Engineer: The target is a winged helix-turn-helix transcriptional regulator: MENLDDFLKITGALNDESRVKILAFLQKYGTLCVCDLQNSLQMIQSRLSRHLKILKDAGFLSVERKGVWAYYGLNENMNSHCKNALNEIQNIKLNLPELNRITQKEKCF

The starting binder is a nanobody: QVQLQESGGGLVMTGGSLRLSCAVSGRTFSLKSMAWFRQAPGKEREFVSGMSLVFGFTYSADSVKDRFTISRDKTKNTVYLQMNSLKPEDTAVYYCAAGKRDGAEWTAEEQASAYWGQGTQVTVSS

Predicted starting complex, target first:
């Protein structure tokens, strides 16, 4: 653990049911287009974007563009603190929705 | 471009232990996940245990999670399946699979695009 600010940022990012579910969903299905993630979680776009930013800023997520598509996945360079949290999350029994890919990809950036 | 070779199968008594190995060779830089599957005669191939090559997370089917452990030796490019407390219902051909996606769920699409080994027979006698 690097310092108190990093610890508080990570802990704060985890203190939300939706953010824990987003992490668990990406751990289950891997990197996803943001539209498939939104469609599967049935979350308002502005809320999903805020959650993804908080998780990315805390070091849990990375984003990659493939053409016009934004893909979010677990950060391959996450520190051990984030990794330990994900290990704990995978043991939590969560009611996750099924992956539900959007059929008209033109709407996914 | 990726080759997988399983070894370590054989005949073992109920309650015994066996360790399977999967040697991975070729262009392995794109691989993000590894898994063991098994197929008994007359049954569909089923997921046994898997791991993330990127993060080291492991996951196992409920039927085996207290008895089977997946692990990796990065220096040998080898993935293992330690099988303990073996039962006759564990009798199957065991397959090693390597995928380009890092997720715990091996969808039909991911299985179809994965690299597969030839399989190794495990027989558990009573």
């Amino acid at each position: 653990m690097e310092n108190l600010d990093d610890f508080l940022k990570i802990t704060g990012a985890l203190n939300d049911e939706s953010r824990v579910k987003i992490l668990a969903f990406l751990q289950k299905y891997g990197t996803l287009c943001v539209c498939d993630l939104q469609n599967s979680l049935q979350m308002i776009q502005s809320r999903l974007s805020r959650h993804l930013k908080i998780l990315k800023d805390a070091g849990f997520l990375s984003v990659e563009r493939k053409g016009v598509w934004a893909y979010y996945g677990l950060n391959e360079n996450m520190n051990s603190h984030c990794k330990n949290a994900l290990n704990e999350i995978q043991n939590i029994k969560l009611n996750l929705p099924e992956l539900n890919r959007i059929t008209q990809k033109e709407k996914c950036f | 471009q990726v080759q997988l070779q399983e070894s370590g199968g054989g005949l073992v008594m109920t309650g015994g232990s066996l360790r399977l190995s999967c040697a991975v060779s070729g262009r392995t830089f794109s691989l993000k996940s590894m898994a063991w599957f098994r197929q008994a005669p007359g049954k569909e191939r089923e997921f046994v245990s898997g791991m993330s090559l990127v993060f080291g997370f492991t996951y196992s089917a409920d039927s085996v999670k207290d008895r089977f452990t997946i692990s990796r030796d990065k220096t040998k490019n080898t993935v293992y399946l330690q099988m303990n407390s073996l039962k006759p219902e564990d009798t199957a051909v065991y397959y090693c699979a390597a995928g380009k996606r890092d997720g715990a769920e091996w969808t039909a699409e991911e299985q179809a695009s994965a690299y597969w080994g030839q399989g190794t027979q495990v027989t558990v006698s009573s």

How does it sit?

Analyst: Structures and outcomes here are computed, not measured, and numbering is sequential along each chain. In the binder's CDR2, V54 lies against target E76, F55 against target L74, N75, E76 and M78, and F57 against target Q27, L86 and N87. In CDR3, A104 and E105 hydrogen-bond backbone to backbone with target K28. Binder K32, in CDR1, forms a salt bridge with target E76.

Engineer: What does F55->D + G103->R do to the binder?

Analyst: F55 covers the target's L74 to M78 stretch, while G103 in CDR3 grazes target Q27 through G30. The predicted loss is large, and no reliable pose emerges. Aspartate may be repelled by target E76, or arginine may crowd the CDR3 contact.

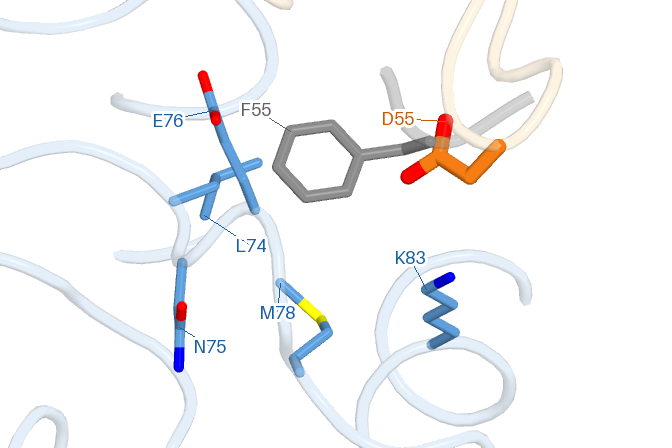
F55->D beside target L74, N75, E76 and M78, with the old side chain gray, the new one orange and target residues blue. Throughout, dashed lines are the polar contacts of just the one model drawn; the discussion ignores those that don't recur across predictions.

Engineer: And A104->R + E105->Y?

Analyst: Both bond to target K28's backbone; A104 also bonds to Q27's, and E105 leans on K28 and Y29. Predicted affinity is higher, so this variant becomes the incumbent. The backbone bonds persist, R104 adds packing on target K28, and Y105 keeps glutamate's partners. A ring may suit the lysine's hydrocarbon stem and the neighbouring tyrosine, though either substitution could be responsible.

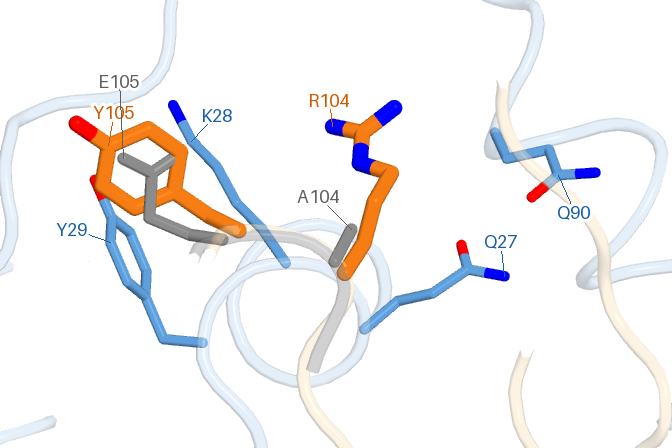
A104->R + E105->Y with target Q27, K28 and Y29.

Engineer: What about V54->F + F57->W?

Analyst: V54 touches target E76, and F57 now rests on the helix bearing target K83, L86 and N87. The variant is far less likely to bind, by the model. Its placement is too uncertain to read contacts from. Enlarging both CDR2 side chains may overcrowd the loop.

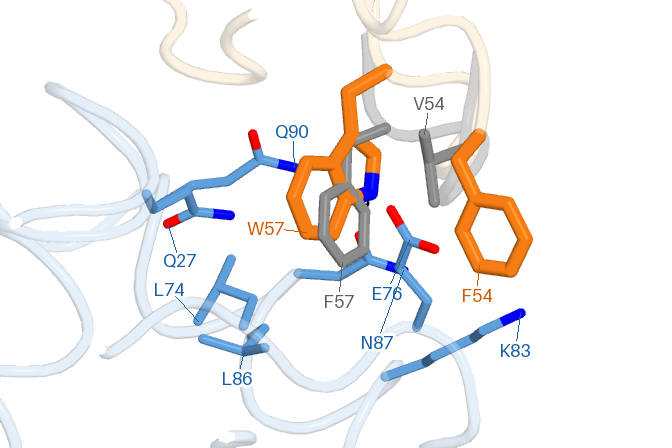
V54->F + F57->W near target E76, K83, L86 and N87.

Engineer: How does Y59->W + R101->K fare?

Analyst: Y59 in CDR2 has no consistent partner, and binder R101 in CDR3 sits near the target's own R101. Predicted affinity is about the same, and the incumbent stays. W59 hydrogen-bonds to target Q90 and K101 to target T31's backbone, without evident benefit. Lysine keeps the positive charge, so any repulsion probably remains.

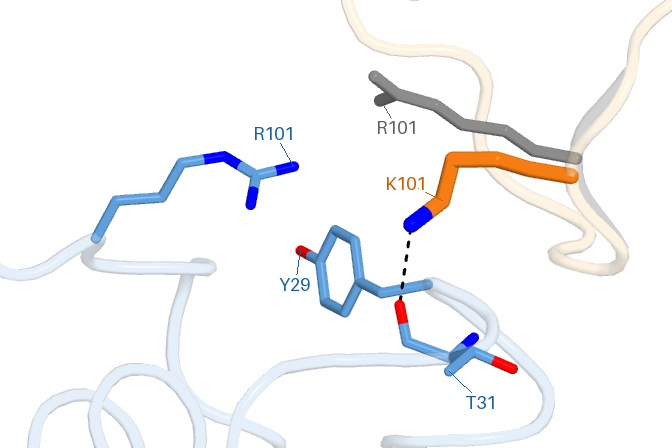
Binder R101->K with target Y29, T31 and R101.

Engineer: Suppose the substitutions are F55->A + R104->A.

Analyst: F55 spans target L74, N75, E76 and M78; R104 packs on target K28 and bonds to the Q27 and K28 backbone. The pair is expected to help and is carried forward. A55 touches only L74, and A104 keeps the K28 bond. Binder F57 now reaches target L74, and binder Y59 packs and hydrogen-bonds with K28, while binder K32 loses its salt bridge. The smaller side chains may let CDR2 settle differently.

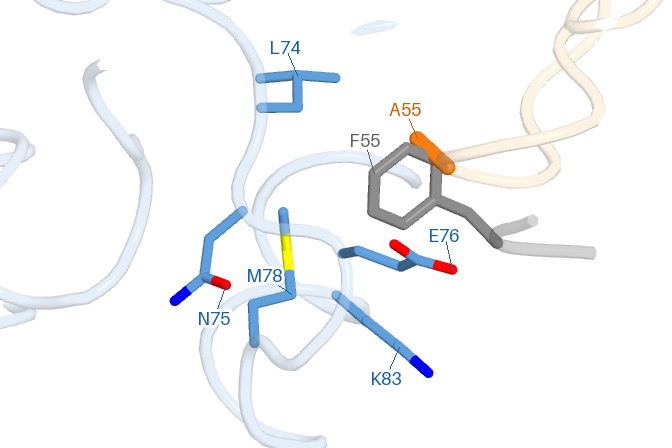
F55->A with target L74, N75, E76 and M78.

Engineer: What happens with V54->F + A55->F?

Analyst: V54 contacts target E76, and A55 target L74. This is a predicted gain, giving a new incumbent. F54 lies on E76, F55 covers L74, N75 and E76, and binder F57 adds target Q90. The rings plausibly bury more of this strand and loop, but their shares cannot be separated.

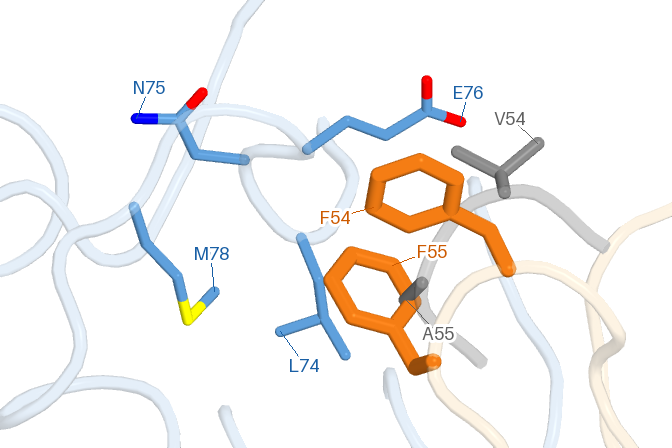
V54->F + A55->F with target L74, N75, E76 and M78.

Engineer: How about F57->W + A112->K?

Analyst: F57 sits among target Q27, L74, L86 and Q90, while A112 in CDR3 has no regular contact. Predicted affinity is lower. W57 trades Q90 for N87, binder R101 gains a bond to target T31's backbone, and K112 finds no partner. The larger ring may fit less well.

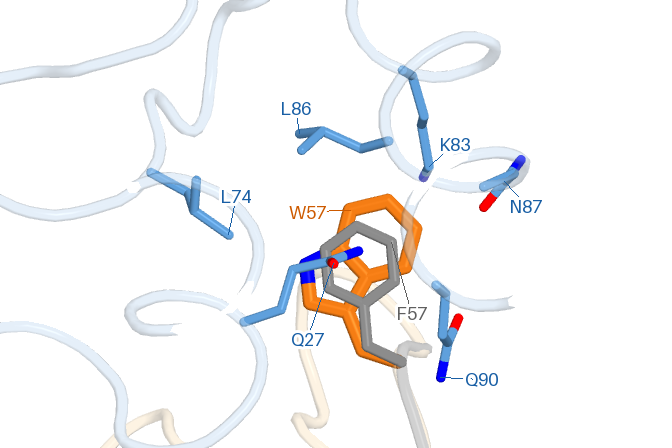
F57->W among target Q27, L74, L86, N87 and Q90.

Engineer: And F57->W + A108->E?

Analyst: F57 starts with the same neighbours, and A108 in CDR3 makes no lasting contact. By the model, binding is less likely. W57 keeps those neighbours, adds target K83 and hydrogen-bonds to N87; E108 stays unengaged. Every variant with W57 has a predicted loss, which suggests tryptophan suits the site poorly despite its extra contacts.

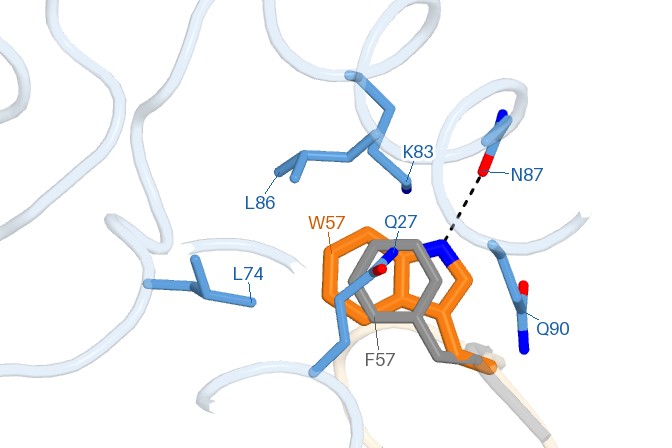
F57->W with target Q27, L74, K83, L86, N87 and Q90.

Engineer: What comes of F57->Q + T107->Y?

Analyst: F57 touches target L74 and L86 as well as Q27 and Q90, and T107 in CDR3 rests on target Y29. The pair is expected to hurt badly. Q57 hydrogen-bonds to target N87 but leaves both leucines. Y107 moves to target L99 and R101, and binder E110 loses its salt bridge with that arginine. The new polar contacts apparently cannot replace the nonpolar packing and charge pairing.

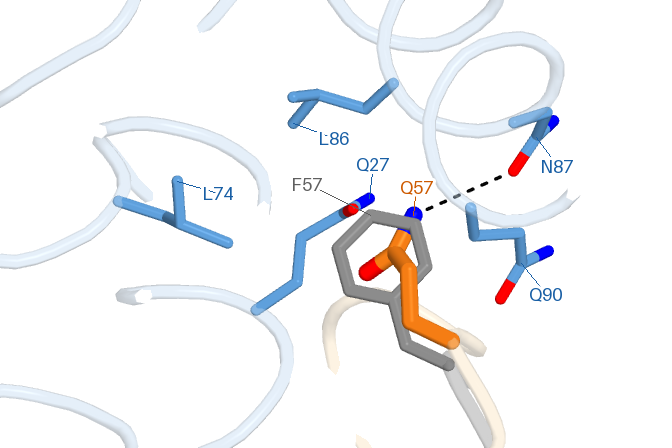
F57->Q with target Q27, L74, L86, N87 and Q90.

Engineer: Where does F55->Y + A104->W land?

Analyst: F55 lies over target L74, N75 and E76, and A104 bonds to target K28's backbone. The result is a predicted loss. Y55 hydrogen-bonds to L74's backbone and reaches M78, while W104 packs on Q27 and K28. However, binder F57 leaves L74 and Q90, and binder Y59 loses its K28 hydrogen bond. The added bulk may displace useful neighbours.

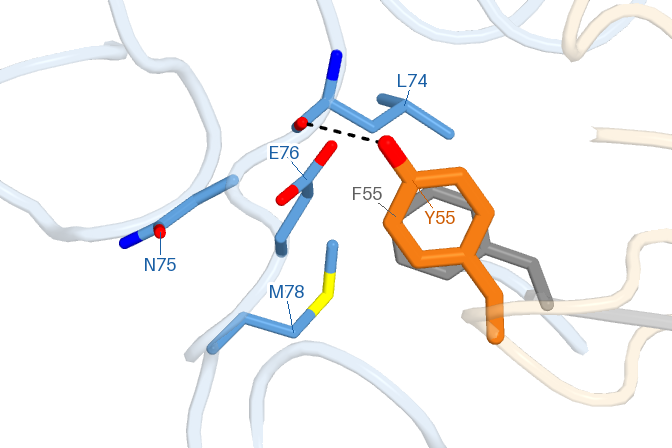
F55->Y with target L74, N75, E76 and M78.

Engineer: What of F55->R + E110->Y?

Analyst: F55 covers target L74 through E76, and E110 in CDR3 pairs with target R101. Predicted affinity falls sharply, and the model cannot place the binder with confidence. Putting a charge beside the leucine could be costly, as could removing the salt bridge.

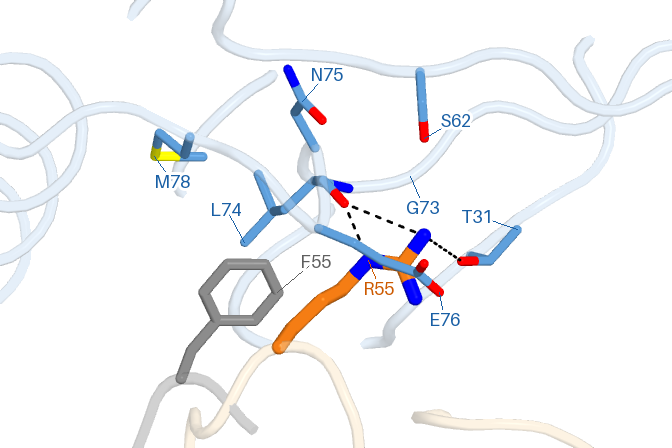
F55->R near target L74, N75, E76 and M78.

Engineer: And F54->R + A104->G?

Analyst: F54 rests on target E76, and A104 makes its backbone bond with target K28. The model makes this variant much less likely to bind. R54 forms a salt bridge with E76, G104 keeps the backbone bond, and binder Y59 switches its hydrogen bond to K28's backbone. These contacts hardly explain the drop, though glycine might loosen CDR3.

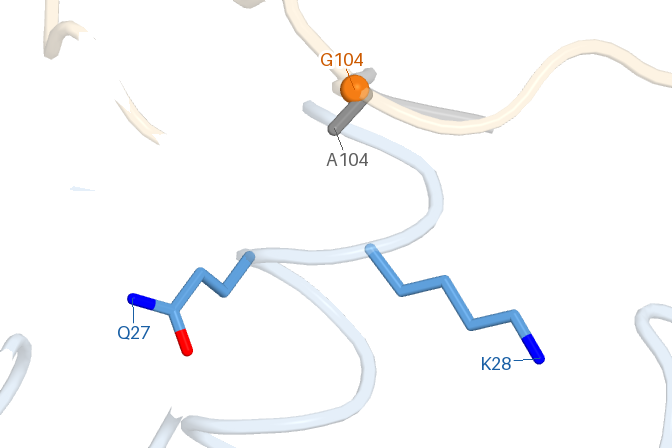
A104->G beside target Q27 and K28.

Engineer: How does F54->K + F57->H compare?

Analyst: F54 touches target E76, and F57 touches target Q27, L74, L86 and Q90. These substitutions are expected to hurt. K54 stays on E76 without a salt bridge. H57 packs on Q27 and bonds to its backbone but loses the rest, so a smaller, more polar ring seems a poor match for the leucines.

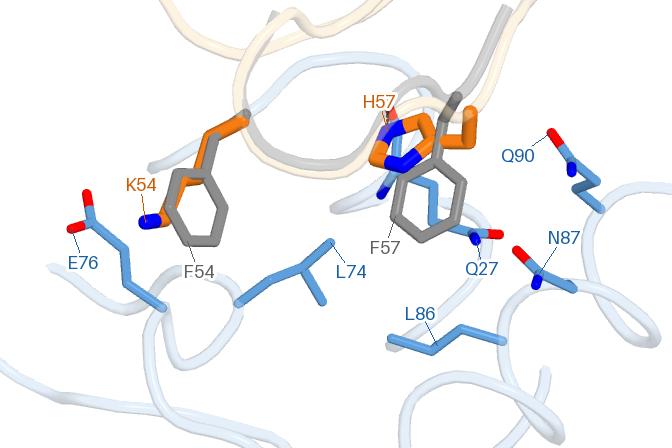
F54->K + F57->H with target Q27, L74, E76, L86 and Q90.

Engineer: What follows from F55->V + Y105->E?

Analyst: F55 packs on target L74 through E76, and Y105 on target K28 and Y29. A large predicted loss follows. V55 only skims its site, and E105 keeps tyrosine's partners. Binder F57 loses target Q27 and Q90, which binder Y59 takes up while losing its K28 hydrogen bond. Small size at 55 is an incomplete explanation, since alanine appears there in a predicted gain, so losing the ring at 105 may matter too.

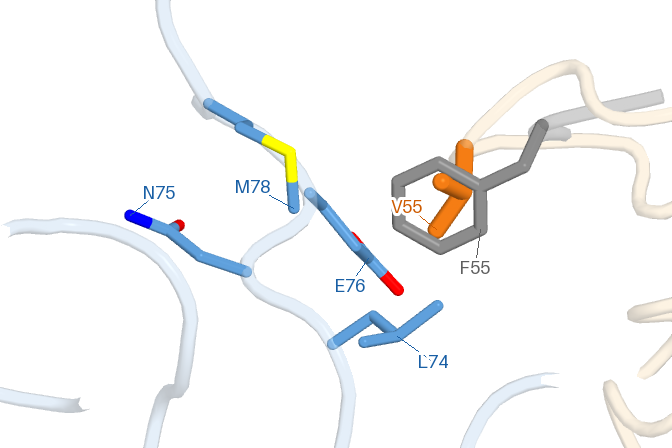
F55->V with target L74, N75, E76 and M78.

Engineer: What about F54->R + W106->F?

Analyst: F54 lies against target E76, and W106 in CDR3 has no stable partner. Predicted affinity is essentially unchanged, so the incumbent remains. R54 again pairs with E76, and F106 stays unengaged. Binder R101 gains bonds to the backbone of target Y29 and T31, while binder E110 loses its salt bridge. Arginine thus seems tolerable at 54, pointing to G104 as the likelier cause of the earlier drop.

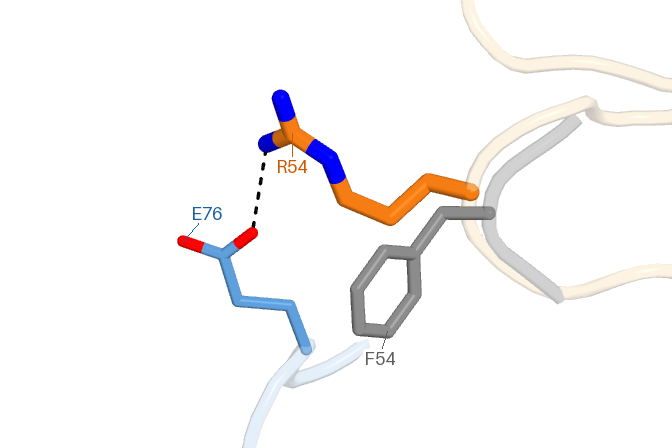
F54->R beside target E76.

Engineer: And F57->T + E109->W?

Analyst: F57 contacts target Q27, L74, L86 and Q90, and E109 in CDR3 packs against target R101 and forms a salt bridge with it. Predicted affinity is far lower. The binder shifts position, T57 only brushes Q90, and W109 has no dependable contact. Weakening anchors in both loops probably unseats it.

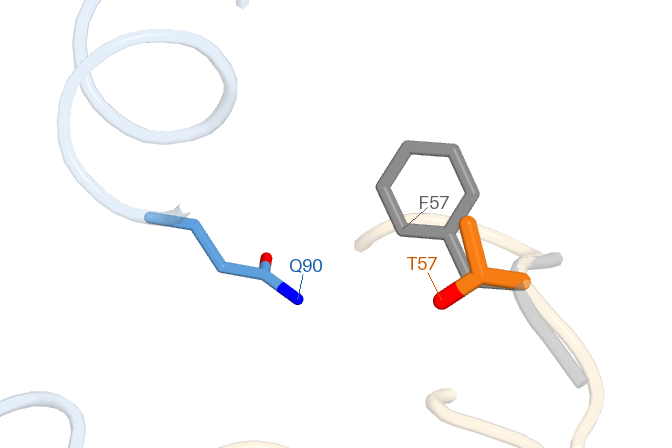
F57->T near target Q90, with the old binder laid onto the new pose.

Engineer: Which design is best overall?

Analyst: The incumbent, which differs from the start by V54->F + E105->Y. It is far more likely to bind, by the model, and its predicted interface is confident. Its sequence is: QVQLQESGGGLVMTGGSLRLSCAVSGRTFSLKSMAWFRQAPGKEREFVSGMSLFFGFTYSADSVKDRFTISRDKTKNTVYLQMNSLKPEDTAVYYCAAGKRDGAYWTAEEQASAYWGQGTQVTVSS

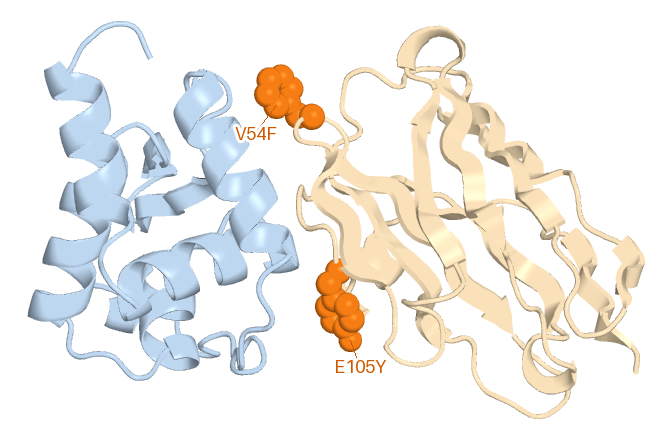
The final complex, with the target pale blue, the binder pale orange and side chains that differ from the start as orange spheres.

Engineer: What does this target want from a binder?

Analyst: In CDR2, the predictions favor phenylalanine at 57, against target L74 and L86 and flanked by Q27 and Q90. They favor phenylalanine at 55 over target L74 through E76, although alanine can be accommodated. Position 54, on target E76, takes phenylalanine and apparently arginine. Binder T58 and Y59 add hydrogen bonds to target Q90 and K28.

In CDR3, they favor alanine at 104 and tyrosine at 105, both bonded to target K28's backbone, with the ring against K28 and Y29. Binder D102 hydrogen-bonds to target T31, binder T107 rests on Y29, and glutamates at 109 and 110 pair with target R101.

The predictions argue against larger or more polar residues at 57, charge at 55, glycine or tryptophan at 104, and removing those glutamates, although each was changed alongside another position. An added hydrogen bond or salt bridge often brings no predicted gain, especially when nonpolar packing is lost with it.